Editing an antibody Fv against an NADPH-dependent FMN reductase-like domain-containing protein

Target sequence: MVSKNQWIQLMHLRRYVMAETPLKVMGLSGSIGRASKNGMLVDLALSKAESKGADVIFWDLQEKPLPLVGEEGCWSNPIVKEFQELAASCDAFLVSSPEYHGTMSGVMKNTFDWVYENHVGGKVFGLMSTLGGMSNSNTLNHMRIMLRWLHANPVSQQLALGHVKEAFAEDGSLVDETMDQRLENLVDSVLKTAEMYRSS

Starting Fv, numbered sequentially along each chain: VH: EVKLVESGGGLGQPGGSLRLSCATSGFHFQNFIMNWARQPPGKALEWLGFILDKQDGETTEYSASVKGRFTISRDNSQGILYLQMNTLRAEDSATYYCARDKGFLMAYWGQGTSVTVSS VL: DVLMTQTPLSLPVSLGDQASISCRFSQSMQDSNGNNQVEWYLQKSGQSPKLLIYKGSNRYSGVPDRFSGSGSGTDFTLKISRVEAEDLGVYYCFQSLDPVQTFGGGTKLEIK

In silico complex, binder last:
Amino acid sequence: MVSKNQWIQLMHLRRYVMAETPLKVMGLSGSIGRASKNGMLVDLALSKAESKGADVIFWDLQEKPLPLVGEEGCWSNPIVKEFQELAASCDAFLVSSPEYHGTMSGVMKNTFDWVYENHVGGKVFGLMSTLGGMSNSNTLNHMRIMLRWLHANPVSQQLALGHVKEAFAEDGSLVDETMDQRLENLVDSVLKTAEMYRSS
Amino acid sequence: EVKLVESGGGLGQPGGSLRLSCATSGFHFQNFIMNWARQPPGKALEWLGFILDKQDGETTEYSASVKGRFTISRDNSQGILYLQMNTLRAEDSATYYCARDKGFLMAYWGQGTSVTVSS
Amino acid sequence: DVLMTQTPLSLPVSLGDQASISCRFSQSMQDSNGNNQVEWYLQKSGQSPKLLIYKGSNRYSGVPDRFSGSGSGTDFTLKISRVEAEDLGVYYCFQSLDPVQTFGGGTKLEIK
């Protein structure tokens, strides 16, 4: 049974406030498969954005793989065109890459090799990374360099998730409350910034 | 894309039971309030009840017409909403819809499943 | 208990006419933030309901601007400035101020 007071309280909470036109947010993982640990982080970030009123999309490379630039037929690949058009339709992005050899994965770099300023320029990004050991900001710094060339706008908040094998509870949530709050703050900043840009 | 598909409708007996399912995809099911509504043939829509999202405790609320007879539940791991209908009556004959909220609004609806309670 | 009355039950129109549908409540639908918790839905024959207006006056995404909602407190109106064939169907007001929610009785918008 839901009391009238509980119902009124839910109507006032930020998670139930609806913008007139929802923000559209794309999740991009630098790993293959939504169920990888890096994919789980992106999916959790999208879940938080969704609970705050955004319409969310996870681009799953297992279902819709992108060719390497230079492969035969890559310039006419219909999956690439679909990806570019979908990215162009979004207001913001939540992106995570595992750190391989001190930088983003090849999967992450190839994904961004396919988008240009007319797809992502001027748009808001929230950046994350995953690592098996202690976290650092190397991958995040390299993604910021790449995004600057694309004329994109990553927010200053970010999340580097170390010890990633132990980071998730069975329900997909983060076990570390501090990391969960940092993820929440990252998502909040992305949504707030994207709304400001759309409204100006 | 958000999808809602009701199933489990059919023929029921007065005093009997039926269980309806609403299979969902394209969104994080556990984050949303889910609703049931129905429409008897040729009559107005009737809201039946909701179940809150996981974070807010999955608490249910019901219309007076079904309270005590119908139970709403959810399986967050499978993304399935249920309506258990007990003590069926002829007036329960209707098309049954599930709906997902967006900011307390029933913005996404399934296609409906038909229930007929006869004799 | 919140009582609600939707009028008229049937509204015959010619294409291009203005249409007006009323919903009245036994108590104010305004919440503590000043928002009116009243929605309007359209159900076309053989289809699921579609949301048109939320919080009394805001058009939902993709709803044409010929639809407008107005009202405050206990009295709410849905107006269609120039009825088109695609607007025909049954309109419902809906209250969401109380956890136990209700649809109005419906208004069938149909051609004379």

All structures and binding effects here are computed, and only experiments could confirm them.

Swap in VH p.Lys102Trp and the binder is predicted to bind about as well as the starting design, which remains the current lead. In CDR-H3, the lysine packs against target Met18 and forms a salt bridge with target Asp55. Tryptophan gives up both and lies against target Ser51, Lys52 and Gly53, at the end of a helix. Small VL contacts also rearrange. The new packing may roughly repay the lost charge pair.

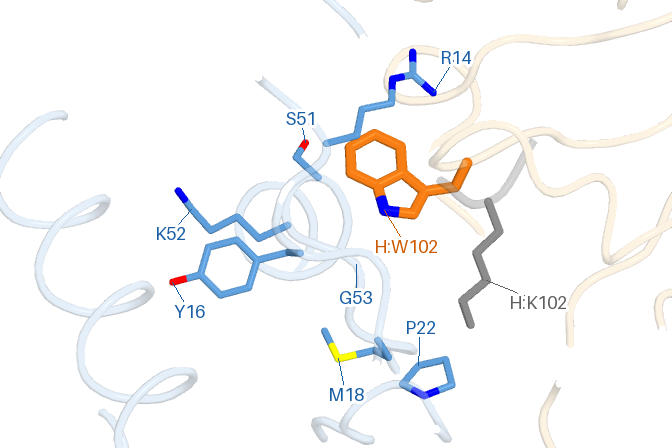
VH p.Lys102Trp near target Met18, Ser51, Lys52 and Gly53, with the old side chain gray, the new one orange and target residues blue. In every panel, a dashed line is a polar contact in that particular model; the description keeps to bonds found in a majority of the models.

VL p.Asp98Phe seems to diminish predicted affinity, so it is set aside. Both aspartate and phenylalanine at this CDR-L3 position only graze target Trp7. Next door, VL Ser96 loses its backbone hydrogen bond to that tryptophan and VL Pro99 loses target Val2. VH Lys102 also leaves target Met18, while VH Asp56 gains a backbone hydrogen bond to target Gln6. The bulky ring may unsettle its loop without finding a surface to cover.

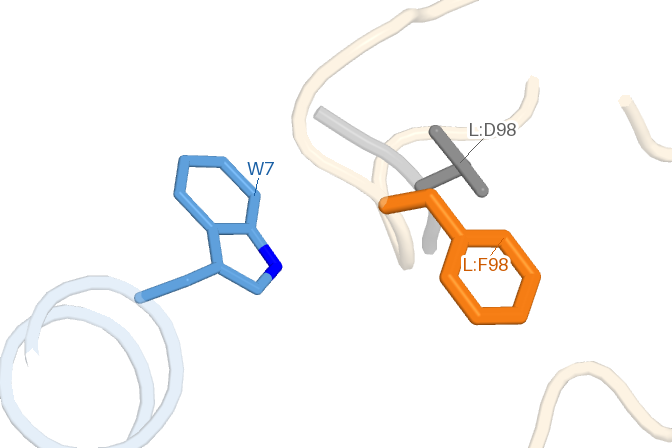
VL p.Asp98Phe beside target Trp7.

With VH p.Phe104Tyr, modelled binding is flat against the current lead, and phenylalanine stays. This CDR-H3 ring packs on target Trp7, Leu10, Met11 and Tyr16, a largely hydrophobic patch. Tyrosine keeps Trp7 and Met11 but exchanges the other two for Met18. Meanwhile VH Ile33 reaches target Leu10 and Arg14, and VH Asp101 pairs with that arginine. The patch appears to accept either aromatic ring.

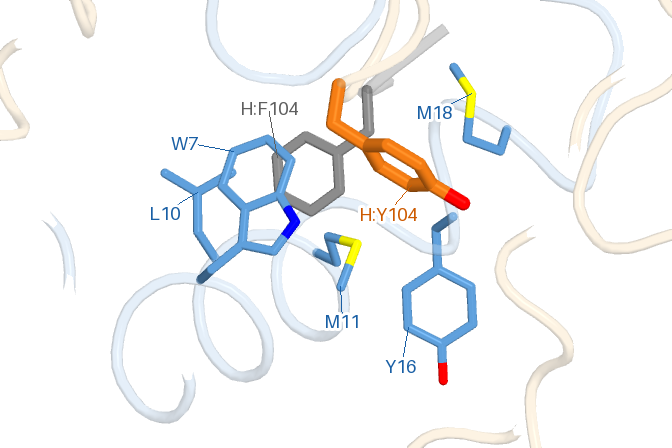
VH p.Phe104Tyr among target Trp7, Leu10, Met11, Tyr16 and Met18.

Following VH p.Gln30Phe, predicted affinity increases greatly, and this variant becomes the current lead. The CDR-H1 glutamine hardly reaches target Ser47. Phenylalanine packs between target Leu44, on a helix, and the target loop of Asp171, Gly172 and Ser173. Around it, VH Phe32 gains packing on target Ser51, VH Lys54 hydrogen bonds to target Ser173, and VH Arg100 forms a salt bridge with target Glu50. VH His28 gives up its hydrogen bonds to Glu50 and its packing on target Leu46. A flat, nonpolar ring suits a leucine side chain and the exposed backbone of a glycine, and it probably anchors this edge of the interface.

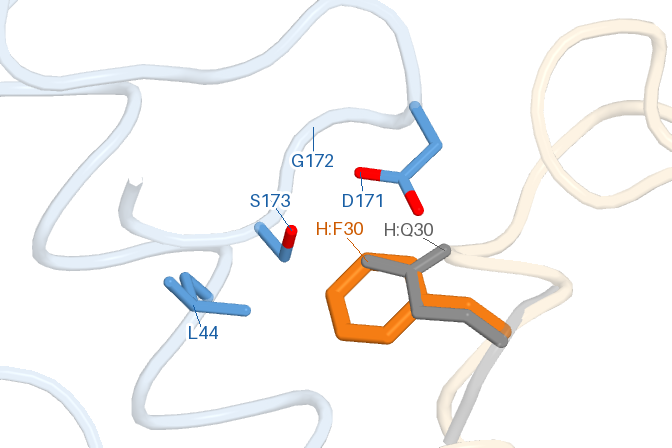
VH p.Gln30Phe with target Leu44, Asp171, Gly172 and Ser173, the old binder overlaid on the new pose.

Put VH p.Phe30Asn into that lead and the binder is expected to be much weaker, so phenylalanine is kept. Asparagine makes no lasting target contact, and the pose shifts. VH Phe32 loses target Ser51, VH Lys54 loses target Ser173, and VH His28 returns to its earlier contacts with target Leu46 and Glu50. A short polar amide apparently cannot fill the ring's place, and the neighboring contacts seem to depend on that ring.

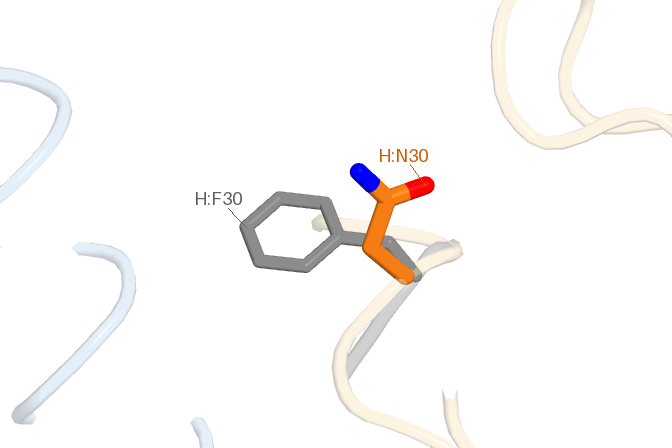
VH p.Phe30Asn, with the old binder overlaid on the new pose and no target residue near enough to draw.

VH p.Gly103Glu appears to lower computed affinity sharply and is not carried forward. In the current lead, this CDR-H3 glycine makes backbone hydrogen bonds with target Arg15 and Ser51. Glutamate keeps the Ser51 bond, loses the other, packs on target Met18 and Lys52, and hydrogen bonds to the Met18 backbone. VH Asp53 also gains a salt bridge with target Arg14. However, VH Leu105 loses target Met18, and VL Asn58 and VL Ser61 lose hydrogen bonds to target Ala19 and Asp55. A side chain here may crowd a close approach, at a cost its own contacts cannot cover.

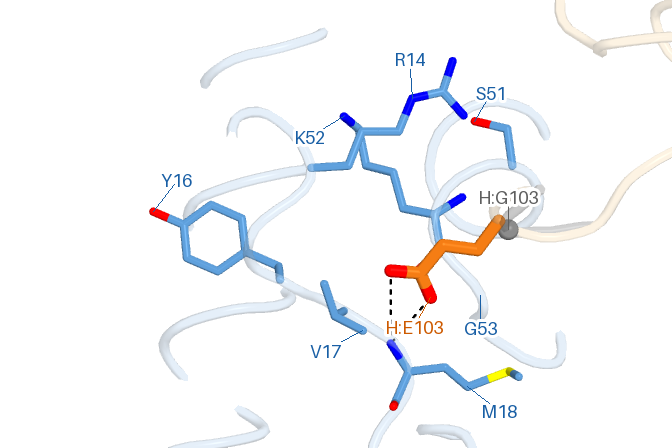
VH p.Gly103Glu near target Arg14, Met18, Ser51 and Lys52.

For VH p.Gly103Gln, modelled binding is far down on the current lead, and glycine stays. Glutamine packs on target Met18 and Lys52 and hydrogen bonds to the backbone of target Gly53, but both of glycine's bonds disappear. VH Leu105 and VL Asn58 again lose their partners, and VH Tyr108 loses its hydrogen bond to target Glu50. Since glutamine is neutral, charge alone is unlikely to explain the glutamate result.

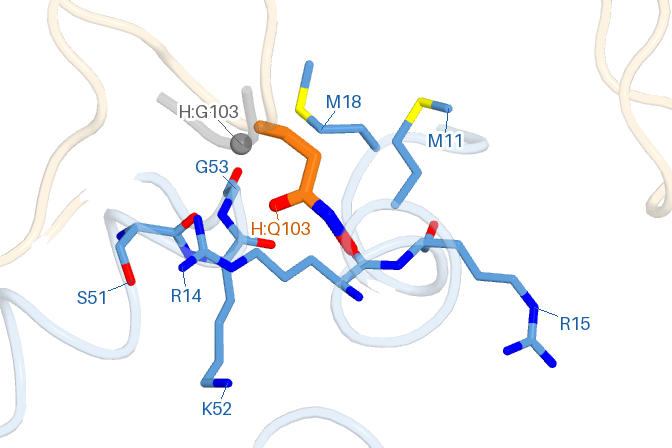
VH p.Gly103Gln near target Arg15, Met18, Ser51, Lys52 and Gly53.

Predicted affinity after VL p.Asn33Asp is maintained, and the current lead is unchanged. The CDR-L1 asparagine packs on target His12 and hydrogen bonds to it. Aspartate keeps the bond, moves its packing to target Arg15 and forms a salt bridge there, while VH Leu105 loses target Met18. A surface charge pair often yields little because both partners must shed water, which may apply here.

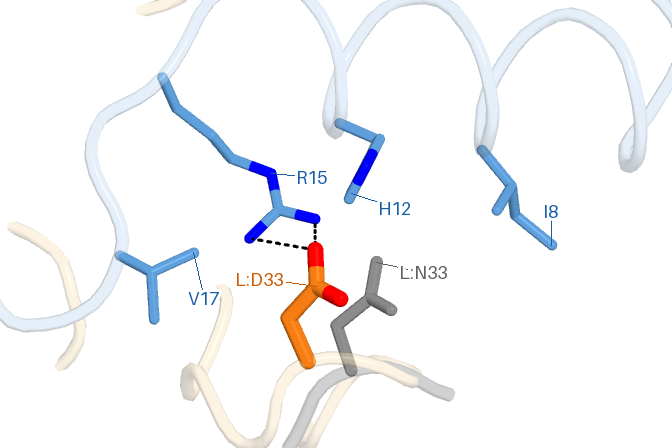
VL p.Asn33Asp beside target His12 and Arg15.

Swap in VH p.Asp56Ser and the binder is expected to bind much like the current lead, which keeps its aspartate. That CDR-H2 residue packs on target Leu10 and forms a salt bridge with target Arg14. The smaller, uncharged serine only skims target Gln6 and Leu10. This salt bridge therefore seems dispensable.

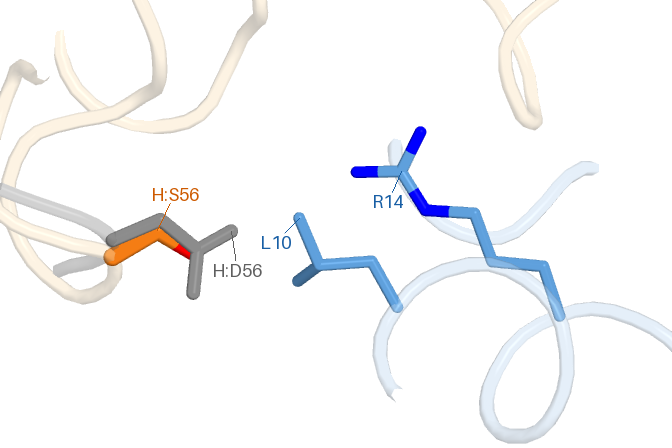
VH p.Asp56Ser near target Leu10 and Arg14.

VH p.Gly103Ile seems to reduce modelled affinity and is dropped. Isoleucine packs on target Arg14, Lys52 and Gly53 in place of glycine's backbone bonds to target Arg15 and Ser51. VH Leu105 loses target Met18, VH Tyr108 loses target Glu50, and VL Asn33 no longer packs on target His12. The penalty is smaller than with glutamate or glutamine, but acidic, neutral polar and hydrophobic replacements all fall short. This suggests a need for glycine's small size or backbone freedom.

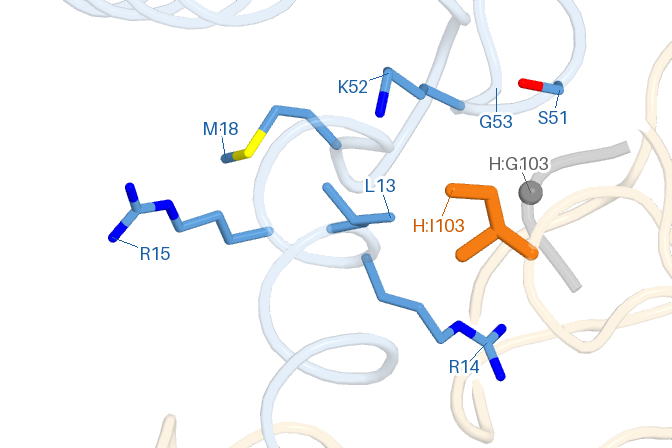
VH p.Gly103Ile near target Arg14, Arg15, Ser51, Lys52 and Gly53.

With VL p.Asp98Ser, computed binding is level with the current lead, so the edit is not retained. Aspartate only brushes target Lys4 and Trp7, and serine brushes Trp7 alone. The negative charge appears unnecessary, which suggests that the earlier phenylalanine penalty came from bulk or hydrophobicity.

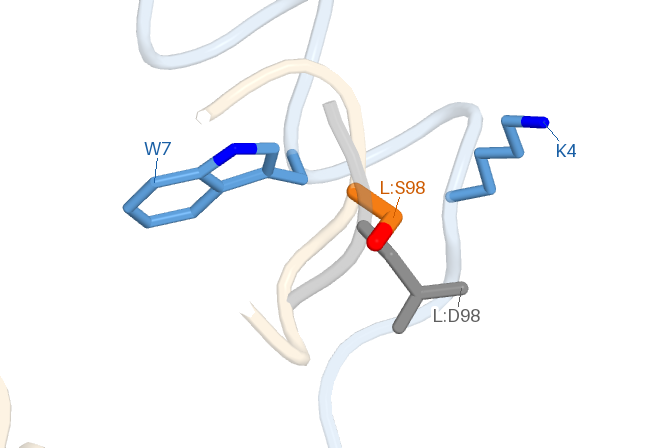
VL p.Asp98Ser near target Lys4 and Trp7.

Following VL p.Tyr54Ile, predicted affinity holds steady, and the current lead stands. This framework tyrosine packs on Met18 in a target loop, whereas isoleucine makes only glancing contact with target Glu20. The ring seems to contribute little, perhaps because VH Leu105 also covers that methionine.

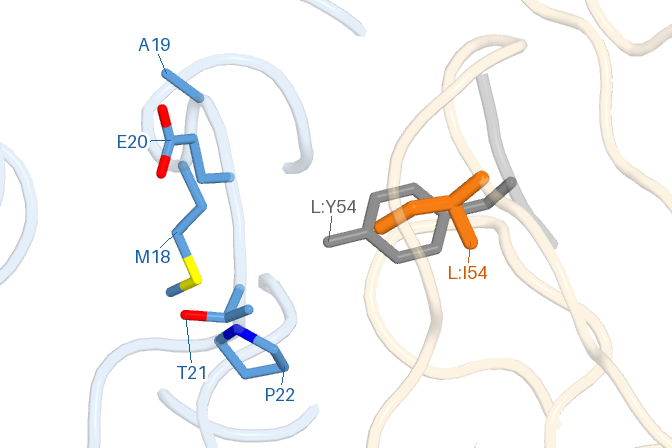
VL p.Tyr54Ile beside the target loop from Met18 to Pro22.

Introduce VH p.Phe30Glu and the binder ends up far weaker in the prediction, so phenylalanine stays. Packing on target Leu44 and the Asp171 to Ser173 loop gives way to a faint contact with target Ser47. The pose shifts, VH His28 resumes its old contacts, and VH Phe32, Lys54 and Arg100 lose their links to target Ser51, Ser173 and Glu50, respectively. Nearby target Asp171 might repel a carboxylate, but neutral glutamine and asparagine also fare poorly, so the missing ring is the likelier cause.

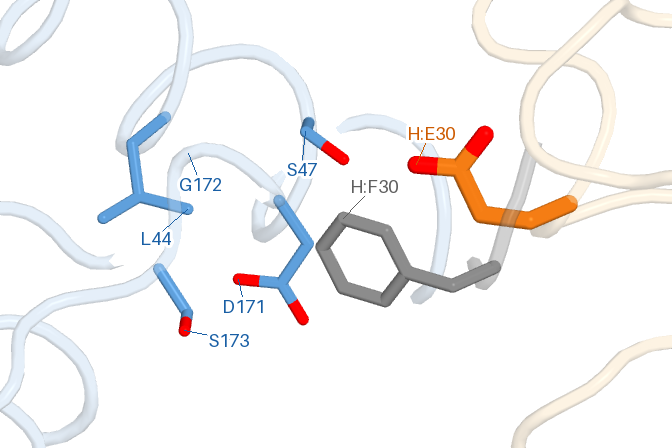
VH p.Phe30Glu with target Leu44, Ser47, Asp171, Gly172 and Ser173.

VL p.Ser96Thr appears to enhance predicted affinity, and it joins the current lead. Serine and threonine at this CDR-L3 position make the same backbone hydrogen bond to target Trp7, so the contacts do not explain the gain. Threonine's branched side chain might steady the loop, though that is conjecture.

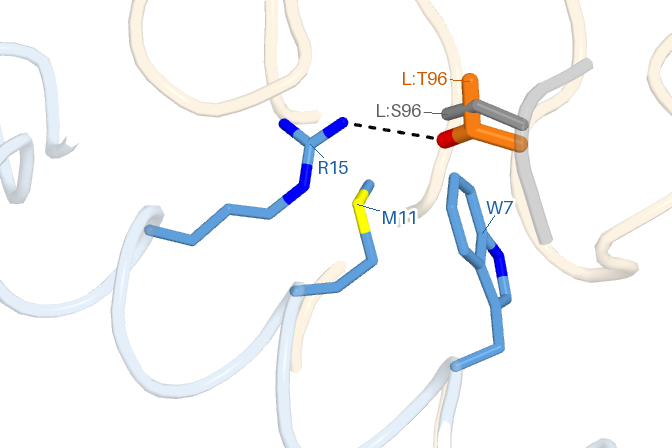
VL p.Ser96Thr near target Trp7, Met11 and Arg15.

The best design overall carries VH p.Gln30Phe/VL p.Ser96Thr. It is predicted to bind far better than the starting design, with a confidently modelled interface.

Final sequence: VH: EVKLVESGGGLGQPGGSLRLSCATSGFHFFNFIMNWARQPPGKALEWLGFILDKQDGETTEYSASVKGRFTISRDNSQGILYLQMNTLRAEDSATYYCARDKGFLMAYWGQGTSVTVSS VL: DVLMTQTPLSLPVSLGDQASISCRFSQSMQDSNGNNQVEWYLQKSGQSPKLLIYKGSNRYSGVPDRFSGSGSGTDFTLKISRVEAEDLGVYYCFQTLDPVQTFGGGTKLEIK

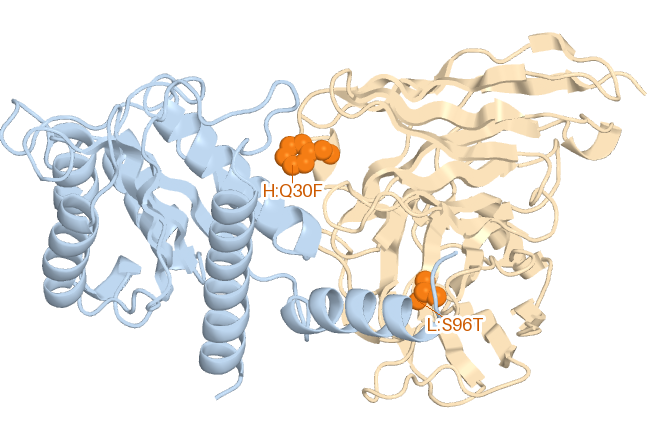
The whole final complex, with the target pale blue, the binder pale orange, and VH Phe30 and VL Thr96 as orange spheres.

For this target, the predictions most strongly favor phenylalanine at VH 30, lying between target Leu44 and the Asp171 to Ser173 loop, and glycine at VH 103, whose backbone bonds to target Ser51. They favor threonine over serine at VL 96, beside target Trp7, and accept either phenylalanine or tyrosine at VH 104 against target Trp7 and Met11. VH Phe50 and VL Pro99 also pack on target Val2 and Trp7, and VH Arg100 and Lys54 pair with target Glu50 and Asp171, although no variant tests these residues directly.

The predictions allow some freedom at VH 56, VH 102, VL 33 and VL 54, where adding or removing a salt bridge or a ring changes little. They argue against polar or acidic replacements at VH 30, against bulky side chains at VH 103 even when these add contacts, and against a large aromatic ring at VL 98, where a small polar residue suffices.